# Shaping a nanobody against a Trm112 family protein

A proline set in a loop is the landmark of this largely hydrophobic site on a Trm112 family protein from Ectothiorhodospiraceae. The binder is a nanobody (VHH). All structures here are computed, and every binding outcome is a prediction drawn from a modelled interface rather than a measurement.

Target sequence: MDVDPKLLEILVCPLTTVSVRALDEARLLRLNRAIARRELRYHDGSVVEVPLDEALTTTDGRIVYRIDDGIPIMLIERAIPTEYMDNWW

Starting nanobody: QVKLQESGGGLVQPGGSLRLSCASSVPTSSLYAMGWYRQAPGKQRELVAGIYIDGRIIYADSVKGRFTISRDDAKNTVFLQMNSLTTEDTAVYYCNAILRSGYIYLRYWGQGTQVTVSS

Numbering is sequential along each chain and follows no antibody scheme. At the start, the binder's Y32 in CDR1 meets that proline, P14, while CDR3 residues 103 to 107 lie along the target, making backbone hydrogen bonds with its M74, V12 and I10. The binder's I98 rests against target V12 and T17. Each variant changes the nanobody and is compared with the baseline, the best design so far.

## 1. Y103L

Q: What does Y103L do in CDR3?

A: Predicted binding is improved, and Y103L joins the baseline. Like tyrosine, leucine sits against target I73 and L75 and shares a backbone hydrogen bond with M74. The binder's Y105 also gains contact with target V12. A purely aliphatic side chain may suit this greasy patch better than a ring bearing a hydroxyl.

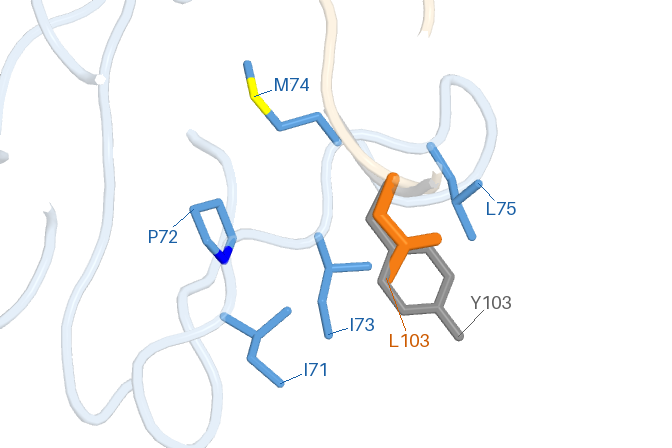
Y103L beside target I73, M74 and L75, with the old side chain gray, the new one orange and target residues blue. Throughout, dashed lines are the polar contacts of just the one model drawn; the text counts only contacts that most of the models share.

## 2. Y105L

Q: How does the same substitution fare two positions along, as Y105L?

A: The modelled interface deteriorates sharply, so Y105 stays. Tyrosine lies against target V12 and P14 and bonds to V12 backbone to backbone, whereas the variant cannot be placed reliably. A flat aromatic face probably matches the proline ring better than a branched chain does.

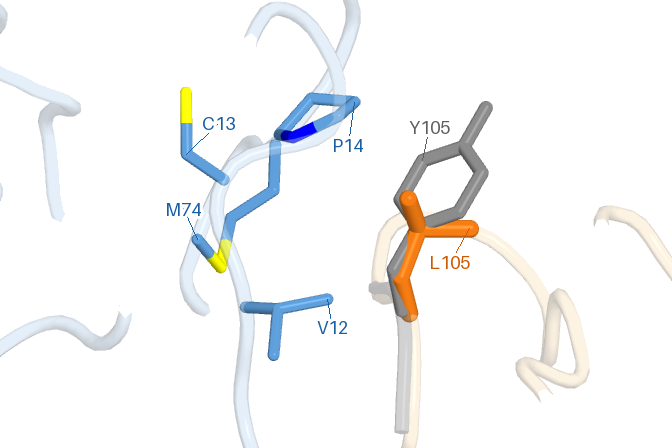
Y105L near target V12, P14 and M74.

## 3. L103G

Q: What happens when L103G removes the side chain?

A: Predicted binding is greatly reduced, and no dependable binding arrangement emerges. Glycine has nothing to replace leucine's contact with target I73 and L75, and its flexibility may also loosen the backbone pairing with M74.

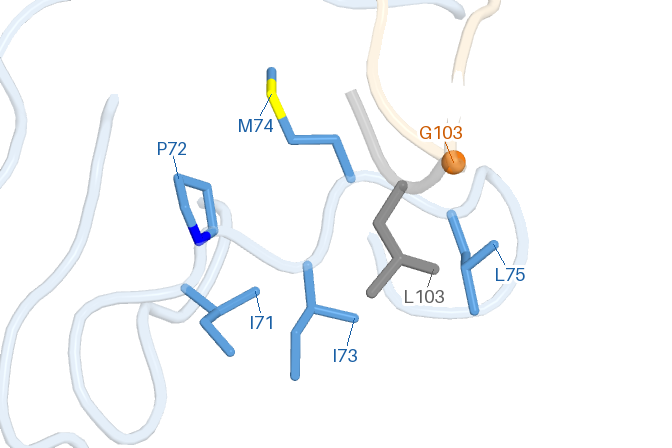
L103G laid onto the baseline's pose, with target I73, M74 and L75.

## 4. L103H

Q: What about an imidazole ring there, with L103H?

A: The modelled interface deteriorates badly. Histidine still touches target I73 and L75 and keeps the backbone bond to M74, so contacts alone do not explain the loss. Burying polar nitrogens against hydrocarbon side chains is a plausible cost.

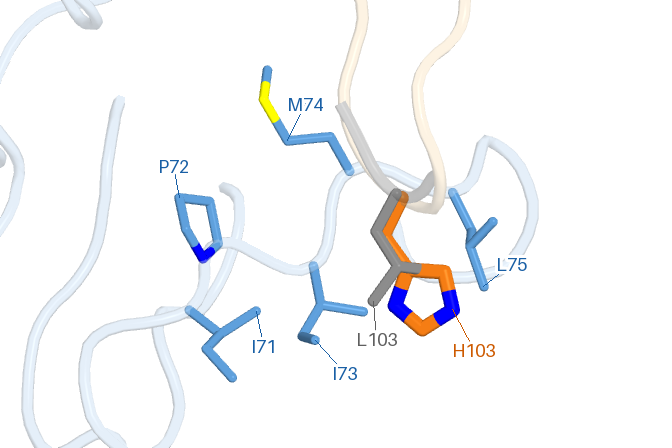
L103H alongside target I73, M74 and L75.

## 5. R107K

Q: How does R107K, which keeps a positive charge in CDR3, compare?

A: Predicted binding is strongly reduced. Lysine retains the backbone bond to target I10 and the contact with V12, adding contact with I10 and a hydrogen bond to S19. However, arginine's bond to the backbone of target T17 is gone, and the new interactions apparently cannot stand in for the broad guanidinium group.

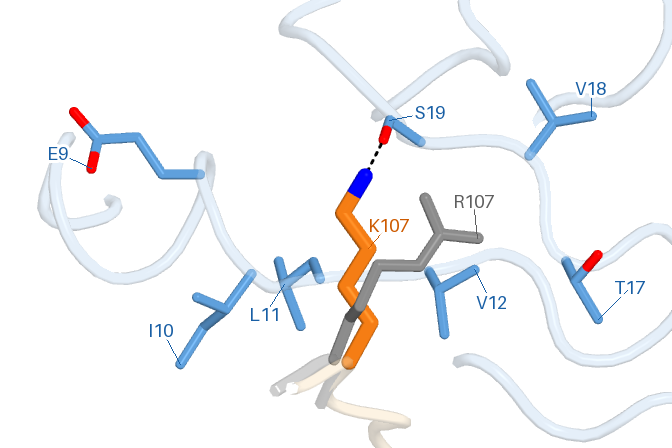
R107K with target I10, V12, T17 and S19.

## 6. R100S

Q: What follows from R100S, earlier in CDR3?

A: There is a large reduction in predicted binding, and the variant's placement is uncertain. Arginine only grazes target L75, too little to account for this. It might instead help maintain the shape of CDR3.

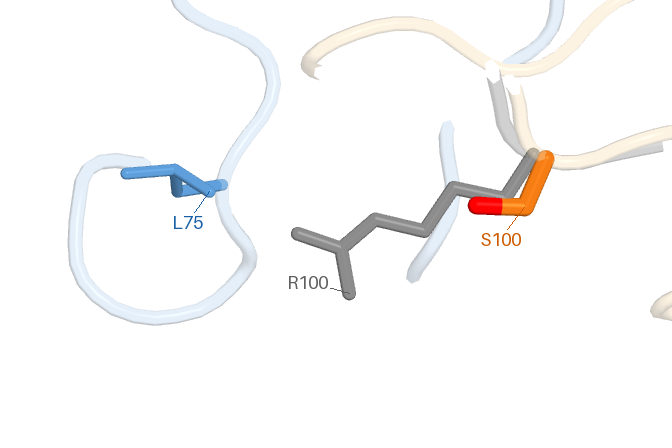
R100S near target L75.

## 7. I104P

Q: What is the effect of I104P in CDR3?

A: The modelled interface deteriorates severely, leaving no trustworthy fit. Isoleucine nestles among target L7, L11, P72 and M74, bridging two segments of the site. Proline probably fills this space poorly while constraining the backbone between two hydrogen-bonded neighbours.

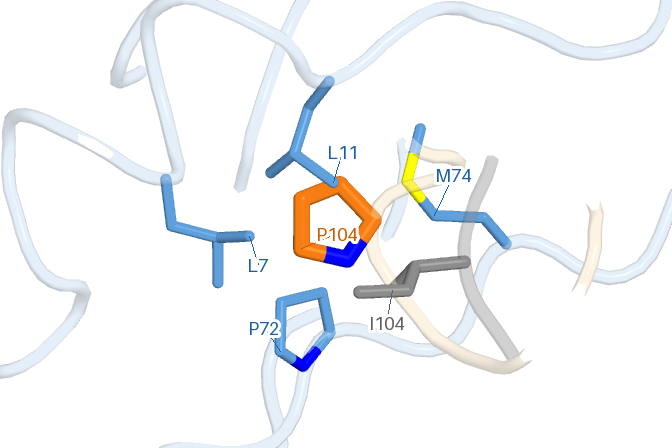
I104P superimposed on the baseline's pose, among target L7, L11, P72 and M74.

## 8. L103V

Q: How does a shorter aliphatic side chain perform, in L103V?

A: Predicted binding is reduced, and leucine remains. Valine preserves the contacts with target I73 and L75 and the backbone bond to M74. It may fit less snugly in this baseline, though the contacts show no clear cause.

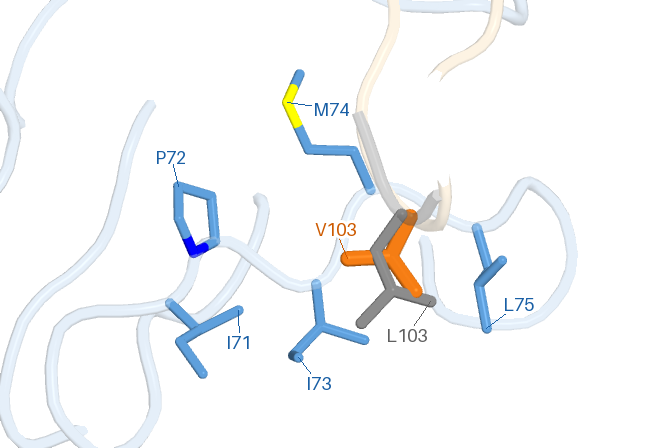
L103V next to target I73, M74 and L75.

## 9. I58N

Q: What does I58N do in CDR2?

A: The modelled interface improves, making Y103L+I58N the baseline. Neither residue touches the target consistently, so direct contacts offer no explanation. The polar asparagine may act indirectly, through the nanobody's own surface or conformation.

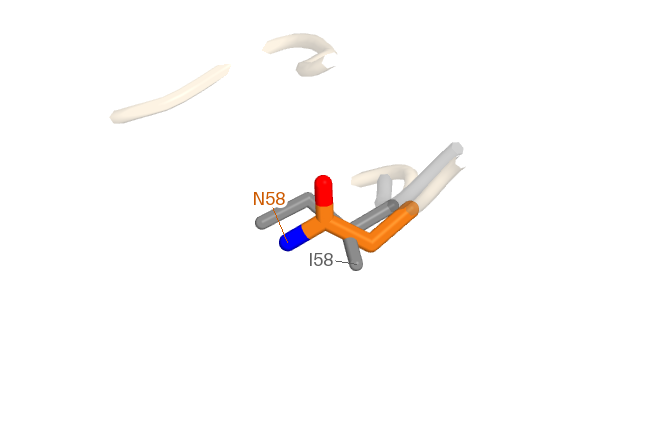
I58N, with no target residue close enough to be drawn.

## 10. Y32K

Q: What happens in CDR1 with Y32K?

A: Predicted binding is reduced by a wide margin, and the nanobody finds no convincing position. Tyrosine both leans on target P14 and hydrogen-bonds to its backbone. Flexible, charged lysine seems unable to combine those roles.

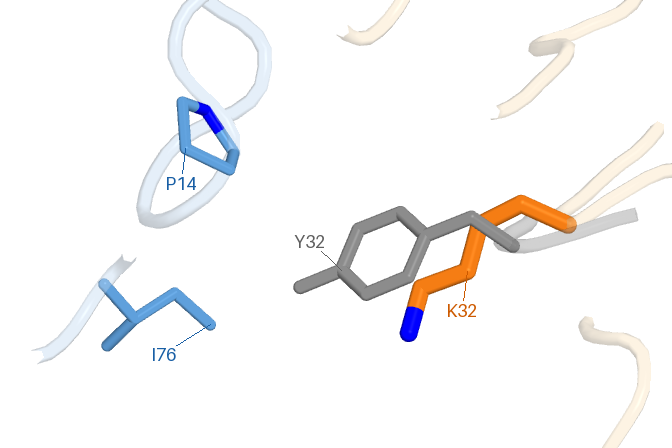
Y32K near target P14 and I76.

## 11. L106P

Q: How does CDR3 respond to L106P?

A: The modelled interface deteriorates greatly, with no reliable docking. Leucine covers target I10 and L11. Proline likely gives up some of that cover and distorts the adjacent backbone, which pairs with target V12 and I10.

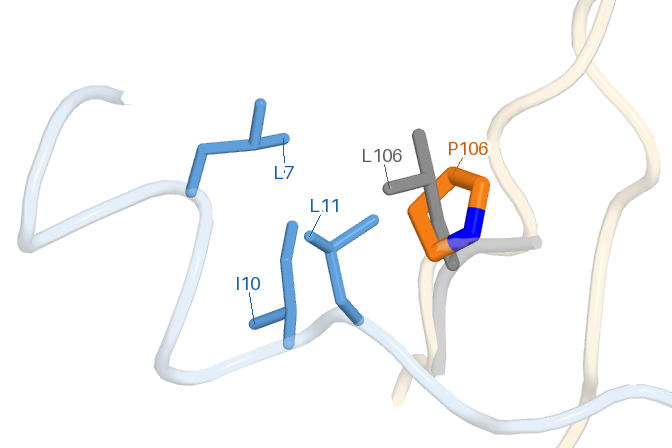
L106P laid onto the baseline's pose, beside target L7, I10 and L11.

## 12. R107N

Q: What comes of a small, neutral amide, in R107N?

A: Predicted binding is much reduced, and the complex becomes uncertain. Arginine runs past target V12 to bond with the T17 backbone. Asparagine can donate hydrogen bonds too, but is probably too short to span that distance.

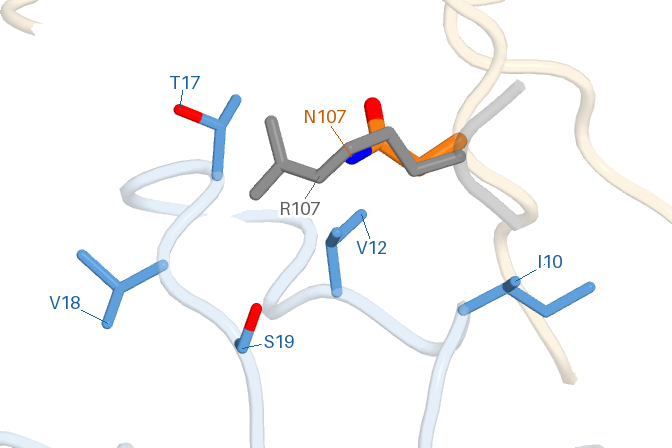
R107N with target I10, V12 and T17.

## 13. R107Y

Q: And an aromatic side chain, in R107Y?

A: Again the modelled interface deteriorates steeply, without a credible binding mode. Size alone appears insufficient, since a rigid, neutral ring may be unable to follow arginine's path across target V12 to T17.

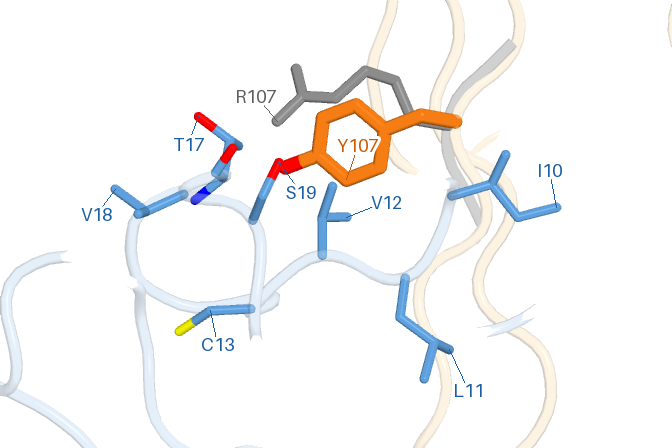
R107Y superimposed on the baseline's pose, with target I10, V12 and T17.

## 14. A33L

Q: What does added bulk do in CDR1, with A33L?

A: Predicted binding is improved, and the baseline becomes Y103L+I58N+A33L. Alanine makes no lasting contact with the target, while leucine just brushes its T17. So light a touch is a thin explanation, and leucine may also brace the neighbouring binder loops.

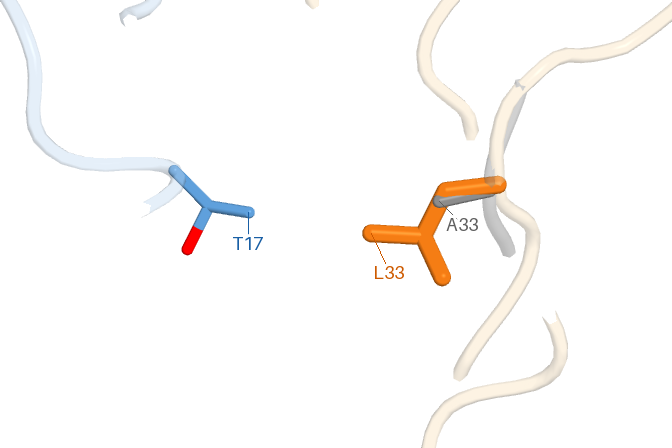
A33L near target T17.

## 15. Y32S

Q: How does Y32S fare, with a hydroxyl but no ring?

A: It brings a large reduction in predicted binding. Serine loses both the contact with target P14 and the hydrogen bond to its backbone. The tyrosine ring evidently supplies a contact surface and holds the hydroxyl within reach.

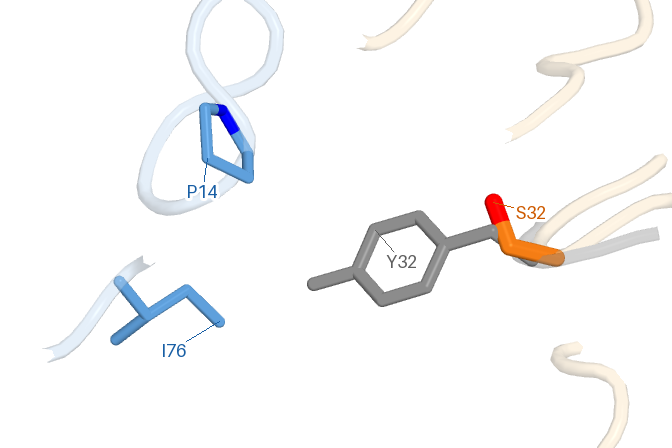
Y32S beside target P14 and I76.

## 16. Y105D

Q: What happens when Y105D puts an acid into CDR3?

A: The modelled interface deteriorates drastically, and no well-defined complex results. In this baseline, tyrosine contacts target P14 and M74 while its backbone pairs with V12. Aspartate removes the ring and would put a charge against nonpolar residues, both likely penalties.

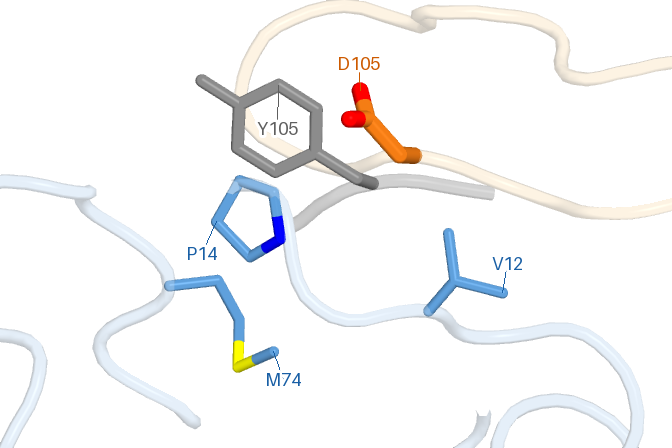
Y105D with target V12, P14 and M74.

## 17. L103V

Q: What does L103V do now that the baseline includes I58N+A33L?

A: Predicted binding is essentially unchanged, and leucine is kept. Valine again holds the contacts with target I73 and L75 and the backbone bond to M74. The contrast with variant 8 suggests that the cost of a shorter side chain depends on the rest of the binder.

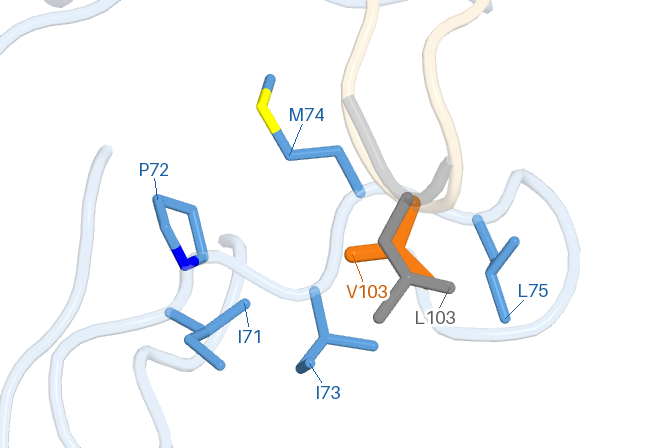
L103V alongside target I73, M74 and L75.

## 18. L106I

Q: How does moving the side chain's branch point, with L106I, turn out?

A: The modelled interface holds about level, and the baseline keeps L106. Isoleucine touches target I10 but no longer L11. Hydrophobic contact with I10, in the target's helix, may be enough here.

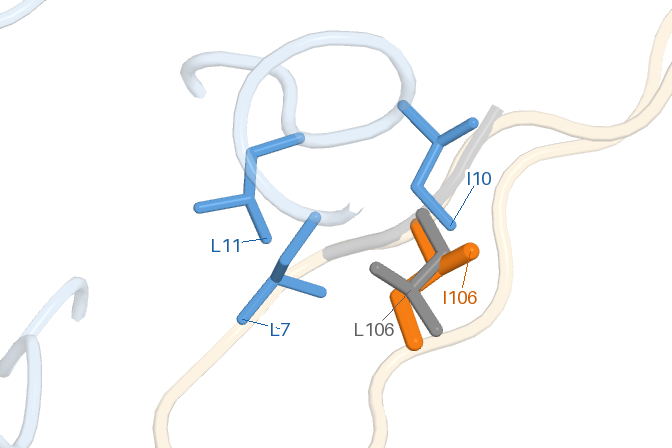
L106I near target L7, I10 and L11.

## 19. R107K

Q: What does R107K do on the present baseline?

A: Predicted binding is reduced, though less than in variant 5, and arginine stays. This time lysine reproduces the backbone pairing with target I10, the contact with V12 and the bond to the T17 backbone. Keeping that last bond may soften the loss. The contacts leave the remaining gap unexplained, although guanidinium may offer better bonding geometry.

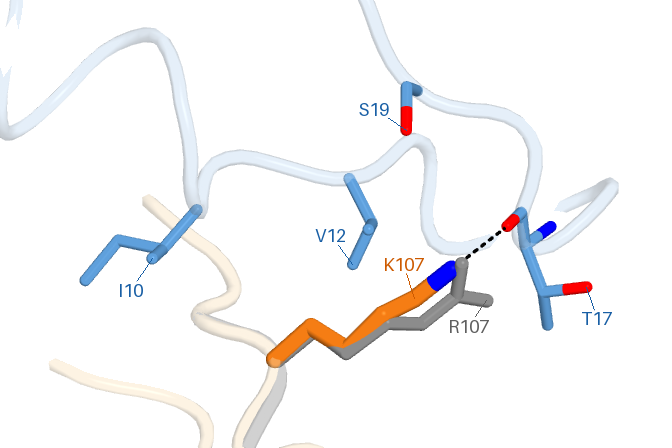
R107K among target I10, V12, T17 and S19.

## The resulting design

The best design is A33L+I58N+Y103L, with a confidently modelled interface and predicted binding greatly improved over the start.

Final sequence: QVKLQESGGGLVQPGGSLRLSCASSVPTSSLYLMGWYRQAPGKQRELVAGIYIDGRINYADSVKGRFTISRDDAKNTVFLQMNSLTTEDTAVYYCNAILRSGLIYLRYWGQGTQVTVSS

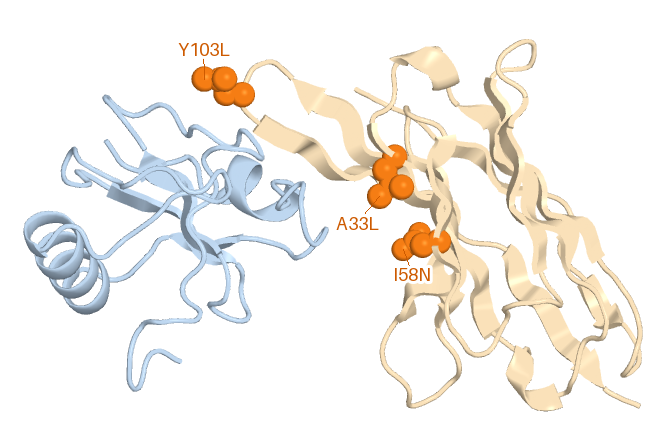
The whole final complex, with the target pale blue, the binder pale orange and the side chains of A33L+I58N+Y103L as orange spheres.

## What this target wants

The predictions favor a CDR3 whose backbone at positions 103, 105 and 107 pairs with target M74, V12 and I10, while its side chains cover the hydrophobic surface. On the binder, position 103 does best with an aliphatic residue, leucine more consistently than valine. I104 bridges the site, and 106 accepts leucine or isoleucine. Tyrosines are favored at 32 and 105, both against target P14, and arginine at 107, reaching the backbone of target T17. The binder's I98 also makes contact, but no variant tests it.

Outside this core, the predictions favor L33, N58 and R100 in the binder, despite little or no target contact. They argue against proline at 104 or 106, glycine or histidine at 103, giving up either tyrosine ring, and replacing R107, even with lysine.